# Shaping a minibinder against a bacterial RHS protein

The target is a bacterial RHS repeat-associated core domain-containing protein, possibly just one domain of it.

Target sequence: MYYNRFRYYSPDMGMYISSDPIGLAGNNPTLYGYVQDINTWLDWFGLKCAKVSKKGPDIPDYHKKNFTDGIVTMRQVNGDEIFYKYHGKSNRLGREYNYVTNKKYTSEKVLREELAILEEWGVEIESVTTFKPQAGTWIGEGTAARQVSSDGAEVLSGGGYQGIINVKNLPKSTIIQTIKVNF

Starting binder, 69 residues: SIRIIKILIRIKELGLPNIPLERILEILEEGFEPVKEFLRREKRNAGDPEKRRLIRELEKLVARADPPW

Modelled complex:
Amino acid sequence: MYYNRFRYYSPDMGMYISSDPIGLAGNNPTLYGYVQDINTWLDWFGLKCAKVSKKGPDIPDYHKKNFTDGIVTMRQVNGDEIFYKYHGKSNRLGREYNYVTNKKYTSEKVLREELAILEEWGVEIESVTTFKPQAGTWIGEGTAARQVSSDGAEVLSGGGYQGIINVKNLPKSTIIQTIKVNF
Amino acid sequence: SIRIIKILIRIKELGLPNIPLERILEILEEGFEPVKEFLRREKRNAGDPEKRRLIRELEKLVARADPPW
């Protein structure tokens, strides 16, 4: 049993049992009130505390399972790049992590196959939101992993471009528009 | 949301381990990916074929409640 400074870690669940404050903490009480100060501190200690930051932020392991072989490659966008999020009424735009593609689809069937969006998920593809993240924004990218429905009846190959963006601290201008799809 | 409540009720009905409150709060914020992992493990460990089938039905409910996209 490994005990870190916060609580227990349970290998059975692959996560901290008590929702350990390491997720709360990635920081102490100064976390959200002092983000600017944290960035200044990290720049000052860049030789030691921020070595991983040149590689980009970590993506939670459970998101990586949605990418082929669990491989997510982190890179920074150049500011001219456009990404699309296809969604329905429950659009997930308010979530910290947003899944995106760089391809504009004209067929729902092709979209679902390439992005491996199973029918059993109940995702209605009604709208597409366009993202234009500013230069330097981190994106995790790869291809959508193959997906198999719970009963095995639907198998979608994936293989389309898939990105994941942490939008928590991005400006509202990152989202350019949301329009209805026309398939 | 009402979908998470239905899922928690189904987990209790199947006799699966309860999900801690802190975990429920995480699900409300980040979605059901941890619950998907939990259900996969319980399905693998279930010796009773009927229990495995019921867990598979619950996996469908969870998948519908919290798709990646």

The target's site combines helical residues such as Y62, K65, E120 and W121, strand residues such as K85 and Y99, and loop residues such as R92, R95, S150 and D151.

Every structure and outcome here is a computed estimate, and none has been measured. Replacements are always in the binder, and each trial is compared with the current lead, initially the starting design.

## Trial 1: R23I+D66Q

Q: R23 lies in helix 2 and D66 in the tail loop. The starting design has no reliable pose, so their partners are unknown. Is R23I+D66Q predicted to bind better or worse?

A: Neither; predicted binding is about the same. Removing these charges leaves the binder's placement uncertain, and the lead is unchanged.

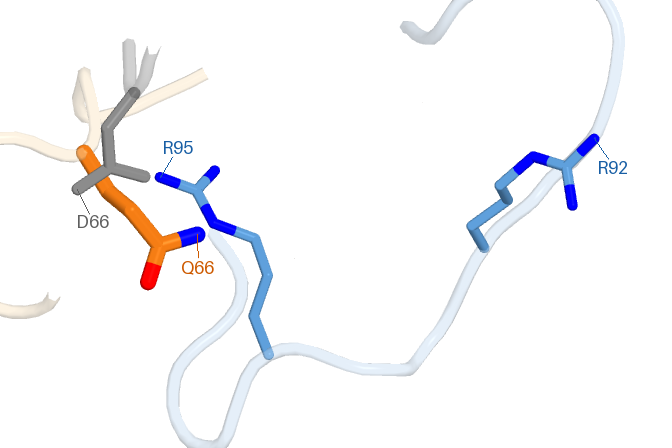
D66Q near target R92 and R95, with the old side chain gray, the new one orange and target residues blue. Each close-up shows one of several predicted models, with close polar atoms joined by dashes; the text counts only contacts that most of the models share.

## Trial 2: R23E+E33Q+D66N

Q: This trial reverses the charge at 23 and neutralizes D66 and helix 3's E33, none of which has a known partner. What is the likely effect?

A: Likely no real change. There is still no trustworthy pose to interpret, and the starting design remains the lead.

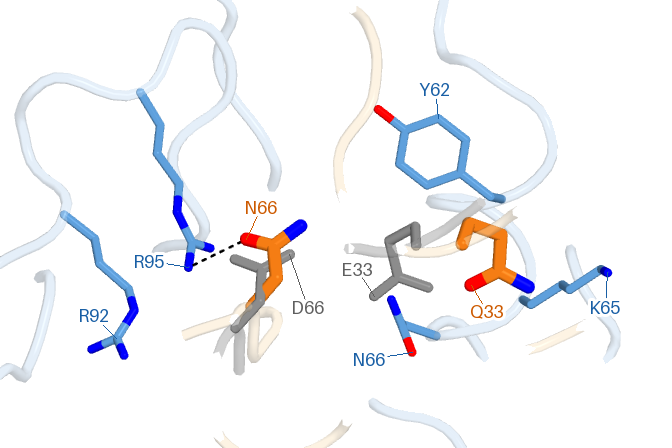
E33Q and D66N with target Y62, K65, N66, R92 and R95.

## Trial 3: P20F+R56I

Q: P20 in helix 2 and R56 in helix 4 also lack assigned contacts. How does P20F+R56I fare?

A: It fares far better in the prediction and becomes the current lead. A credible pose appears, with I56 against target S150 and D151, while F20 makes no consistent contact. Compact isoleucine may fit that loop better than a long, flexible arginine, and losing proline may steady helix 2. The credit cannot be divided between them.

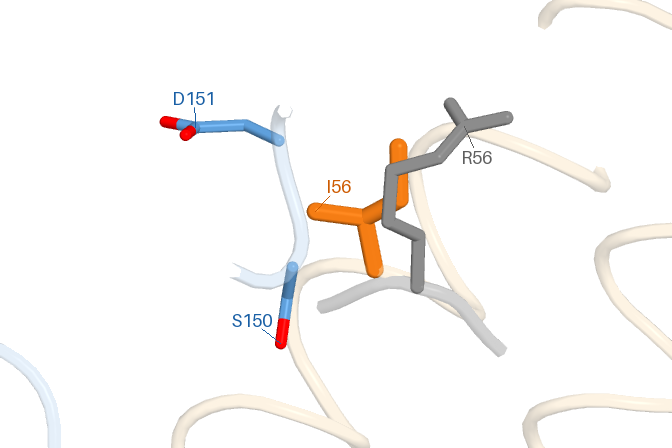
R56I beside target S150 and D151.

## Trial 4: E59K

Q: E59 in helix 4 rests against target S150. What happens to binding with E59K?

A: Predicted binding stays put, and so does the lead. K59 also rests on S150. Since opposite charges serve equally, this contact probably depends little on charge.

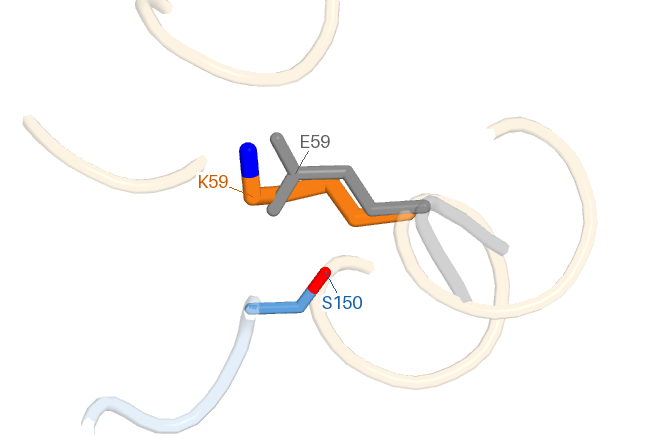
E59K beside target S150.

## Trial 5: R3E+I4R+E59Q

Q: In helix 1, R3 lies near the like-charged target R92, and I4 has no regular partner. E59 touches target S150. Is R3E+I4R+E59Q likely to gain or lose affinity?

A: It is likely to gain, and all three replacements carry forward. Neither E3 nor R4 holds a target contact, and Q59 keeps the packing on S150. Relief of the repulsion from R92 is a plausible cause, though no replacement is tested alone.

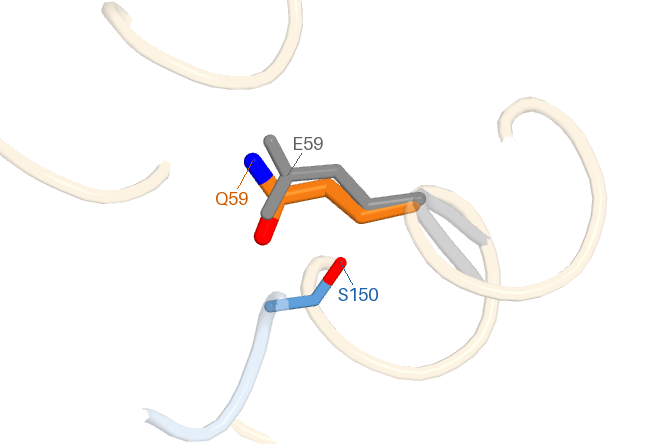
E59Q beside target S150.

## Trial 6: A63V

Q: A63 in helix 4 only grazes target E120 and W121. Is A63V predicted to bind more strongly?

A: No, it appears comparable and is not kept. The larger valine settles against both residues, and binder E37 gains a salt bridge with target K65. Added contacts need not bring a predicted gain.

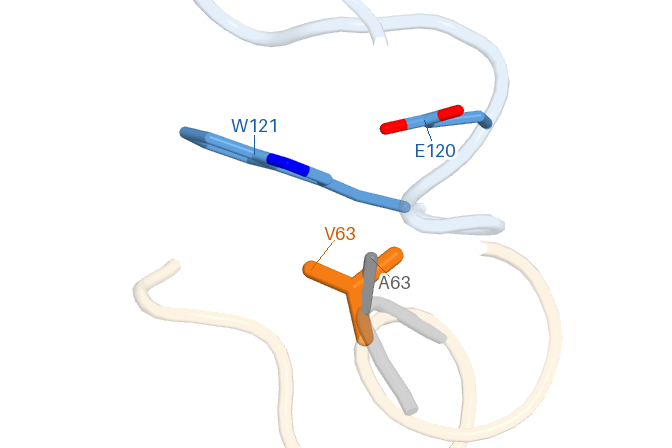
A63V with target E120 and W121.

## Trial 7: K60N+R64I

Q: In helix 4, K60 packs against target D151 and forms a salt bridge with it, while R64 lies on target W121 and G122. Is K60N+R64I expected to bind better or worse?

A: Far worse; predicted binding drops sharply, and the lead stands. N60 loses hold of the target, and I64 meets E120 instead. The binder shifts, gaining hydrogen bonds from E33 to target Y62 and H63, but binder K43 and I56 part from S150. The long, positive side chains probably help position helix 4, though either loss could be responsible.

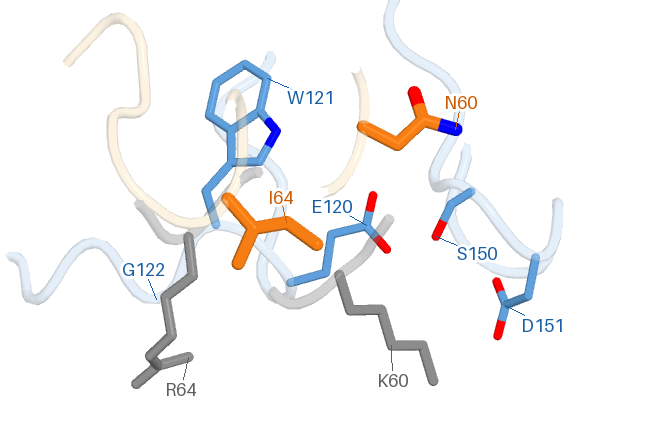
K60N and R64I with target E120, W121, G122, S150 and D151.

## Trial 8: P67A

Q: Tail residue P67 nestles against target R92, W121 and V123, and its backbone hydrogen-bonds to R95. What is the likely effect of P67A?

A: Likely a large loss in binding, so proline stays. A67 still touches W121, but its backbone bonds to R92 instead. The pose moves, and binder E33 and K43 lose target Y62 and S150, despite a new salt bridge from binder E3 to R95. Proline's ring probably supplies both packing surface and a rigid tail.

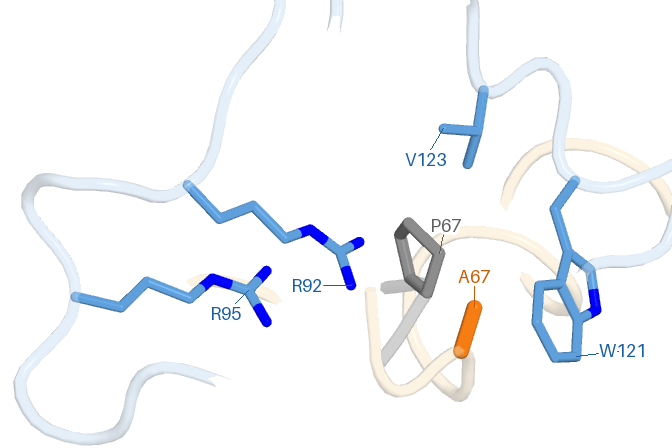
P67A with target R92, R95, W121 and V123.

## Trial 9: E13G

Q: E13 in helix 1 has no lasting contact with the target. How does E13G fare?

A: It fares better in the model and becomes the current lead. G13 has no target partner either, so contacts do not explain the gain. An effect on the binder's own shape is possible.

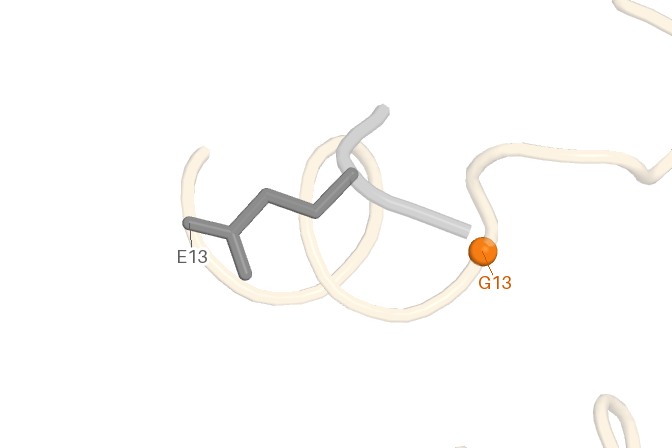
E13G, with the old binder laid onto the new pose and no target residue close enough to draw.

## Trial 10: V35A

Q: V35 in helix 3 does not consistently reach the target. What happens to binding with V35A?

A: Modelled binding holds steady, and valine is retained. A35 also stays clear of the target, suggesting that this bulk is dispensable.

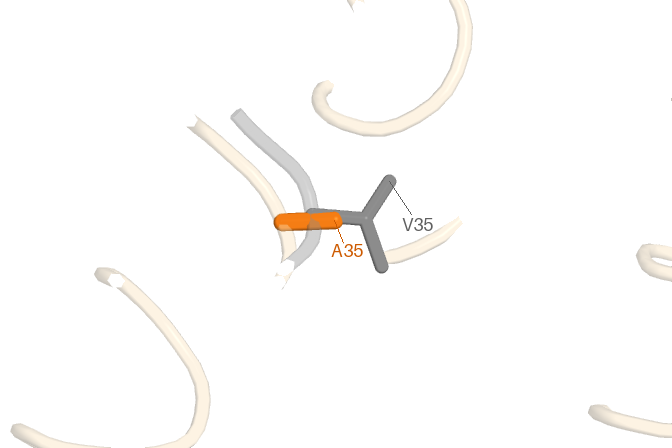
V35A, with no target residue near enough to draw.

## Trial 11: E30L+A65E

Q: E30 in helix 2 has no stable partner, and binder A65 in helix 4 just brushes target R92. Is E30L+A65E likely to gain or lose affinity?

A: Likely neither, so the lead stands. L30 finds no partner, and E65 merely brushes R92. Placing an acid near an arginine does not guarantee a salt bridge.

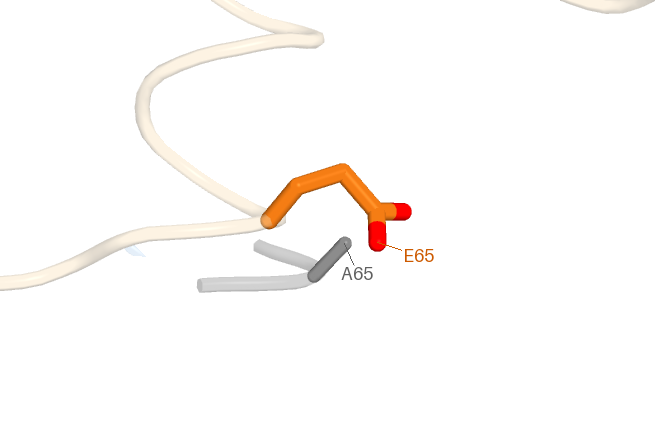
A65E, with no target residue within drawing range.

## Trial 12: I24L+R40E+D66N

Q: I24 in helix 2 has no regular target contact, R40 in helix 3 sits near the like-charged target K65, and D66 forms a salt bridge with target R95. Is I24L+R40E+D66N predicted to bind more strongly?

A: No, it appears comparable and is set aside. L24 and E40 hold no target contacts, and binder N66 only skims R92 and R95. Binder E37 now pairs with K65. That pairing and the reduced repulsion may offset the lost salt bridge, or the bridge may matter little.

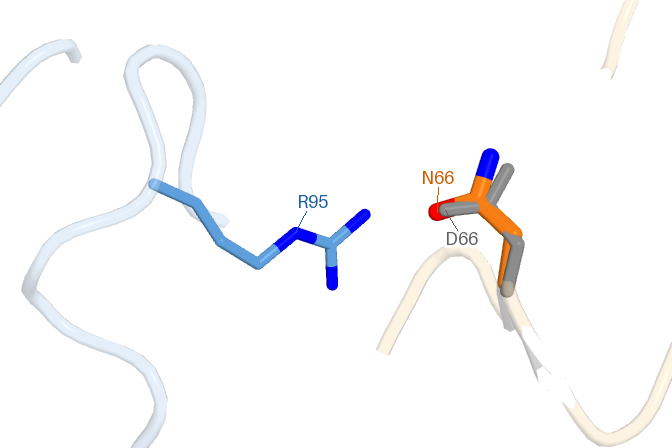
D66N beside target R95.

## Trial 13: E30K+P34D+D66P

Q: E30 and helix 3's P34 have no settled target partners, while D66 pairs with target R95. Is E30K+P34D+D66P expected to bind better or worse?

A: Far worse in the prediction, and it is dropped. No reliable pose remains. Since the previous trial tolerates losing D66's charge, backbone changes are a likelier cause: a proline is added to the tail and another removed from helix 3. E30K could also contribute.

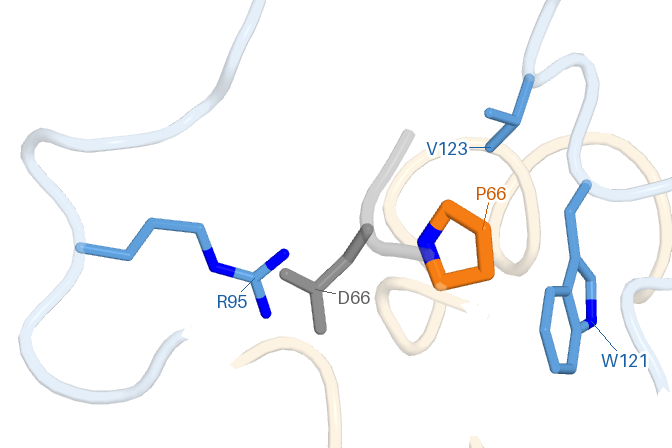
D66P with target R95, W121 and V123, the variant laid onto the earlier design's pose.

## Trial 14: E33R+K60R

Q: E33 rests on target Y62, and K60 both packs against and pairs with target D151. What is the likely effect of E33R+K60R?

A: Likely a loss in binding, so the lead is unchanged. R33 still rests on Y62, and binder E37 pairs with target K65. R60 keeps the salt bridge but loses the packing. Arginine's broad tip may fit less well than lysine, although the charge reversal at 33 could also be costly.

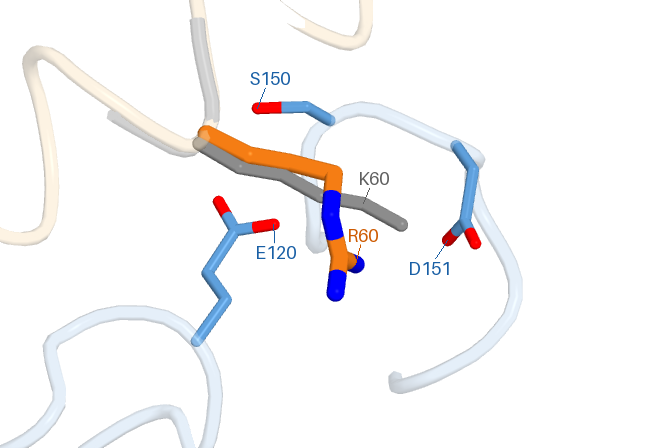
K60R with target E120, S150 and D151.

## Trial 15: L8M

Q: L8 in helix 1 has no persistent target contact. How does L8M fare?

A: It fares about equally in the model and is not adopted. M8 is similarly hydrophobic and likewise has no partner. The salt bridge between binder E37 and target K65 reappears without evident benefit.

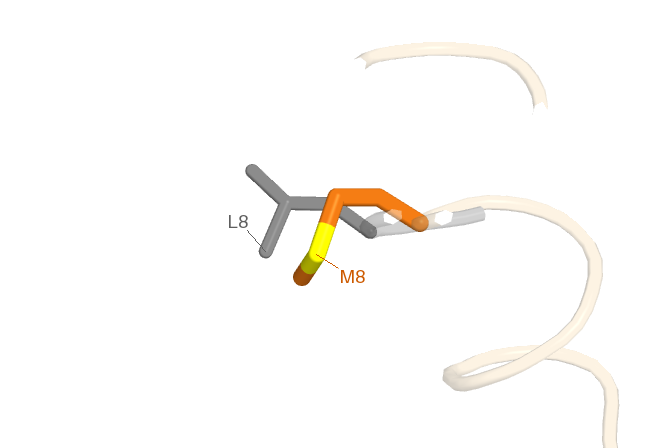
L8M, with no target residue close enough to show.

## Trial 16: R40Q+Q59H+K60L

Q: R40 lies near target K65, Q59 touches target S150, and K60 pairs with target D151. What happens to binding with R40Q+Q59H+K60L?

A: Predicted binding decreases greatly, and the lead stands. Q40 has no steady partner, H59 adds a hydrogen bond to S150, and binder E37 engages K65. L60 packs on target E120 and S150 but cannot pair with D151. Losing lysine is the likeliest cause, since positions 40 and 59 tolerate other replacements, but it is not isolated.

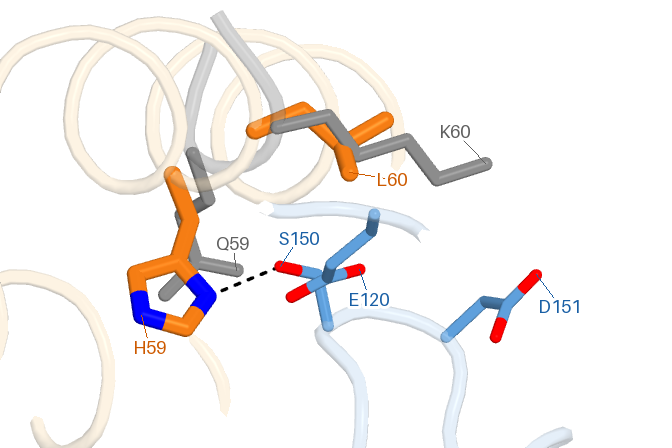
Q59H and K60L with target E120, S150 and D151.

## Trial 17: E37R+A63V+A65V

Q: In the current lead, helix 3's E37 has no steady partner, A63 grazes target E120 and W121, and A65 brushes target R92. Is E37R+A63V+A65V likely to gain or lose affinity?

A: It is likely to lose a great deal, and it is discarded. R37 skims target Y62, V63 packs on W121, and V65 makes no lasting contact. Binder Q59 and K60 let go of target S150 and D151, suggesting that helix 4 is disturbed.

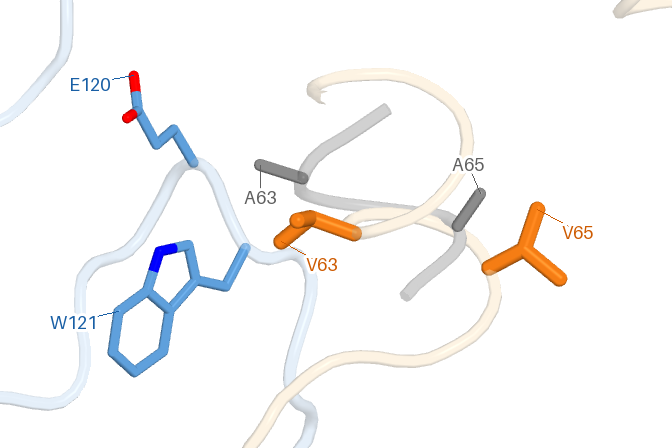
A63V and A65V with target E120 and W121.

## Trial 18: E37R+A63V

Q: Again E37 starts without a partner, and A63 lightly touches target E120 and W121. Is E37R+A63V predicted to bind more strongly?

A: No, it appears comparable, and the lead stays. R37 has no regular contact, while V63 packs on both residues. The comparison points to A65V as the cause of the previous loss, at least alongside these replacements. Glutamate is tolerated at 65, so valine's branching near the backbone, which suits helices poorly, is a likelier problem than size.

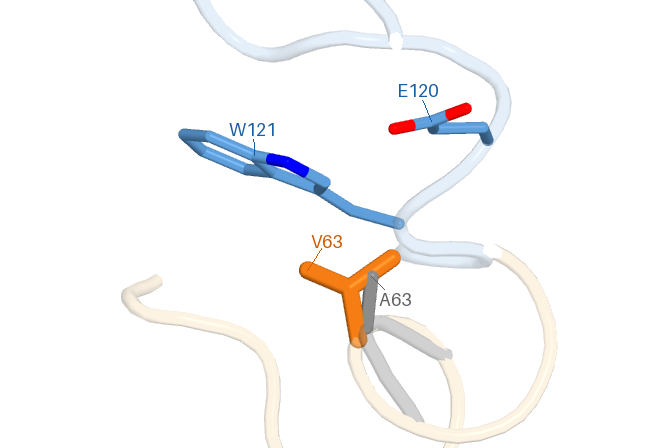
A63V with target E120 and W121, the old binder laid onto the new pose.

## What this target wants

The best design comes from trial 9 and carries R3E+I4R+E13G+P20F+R56I+E59Q. It is predicted to bind far better than the start, with a confidently modelled interface.

Its sequence: SIERIKILIRIKGLGLPNIFLERILEILEEGFEPVKEFLRREKRNAGDPEKRRLIIELQKLVARADPPW

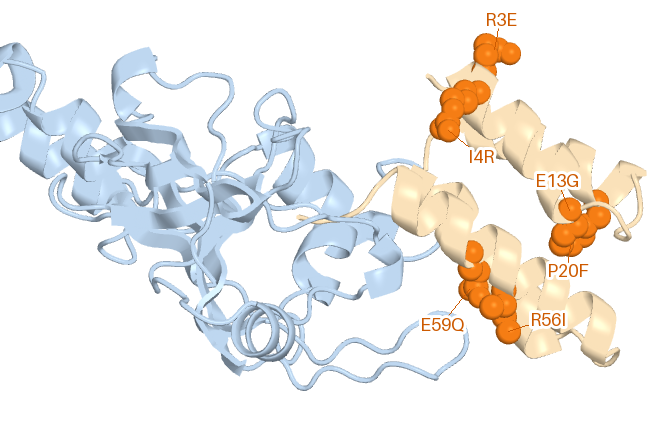
The whole final complex, with the target pale blue, the binder pale orange and side chains that differ from the start as orange spheres.

Along helix 4, the predictions favor isoleucine at 56 against target S150 and D151, lysine at 60 pairing with D151, and arginine at 64 over W121 and G122, although each is changed only alongside other positions. Position 59 reaches S150 with glutamate, lysine or glutamine, and 63 accepts alanine or valine. In helix 3, E33 rests on target Y62, and K43 hydrogen-bonds to the backbone of S150.

In the tail, the predictions most clearly favor proline at 67, against target R92, W121 and V123. Binder P68 packs on target N66, Y99 and W121, and both prolines bond through their backbones to R95. Binder W69 lays its large aromatic ring against target K85, Y99, V100, T101, L115 and I117, and hydrogen-bonds to Q162. P68 and W69 look central, but neither is varied, nor is K43.

The predictions favor avoiding replacements of K60 or P67, valine at 65, and the combination E30K+P34D+D66P, and possibly a positive charge at 3, near target R92. Preserving the placement of helix 4 and the tail appears to matter more than adding contacts.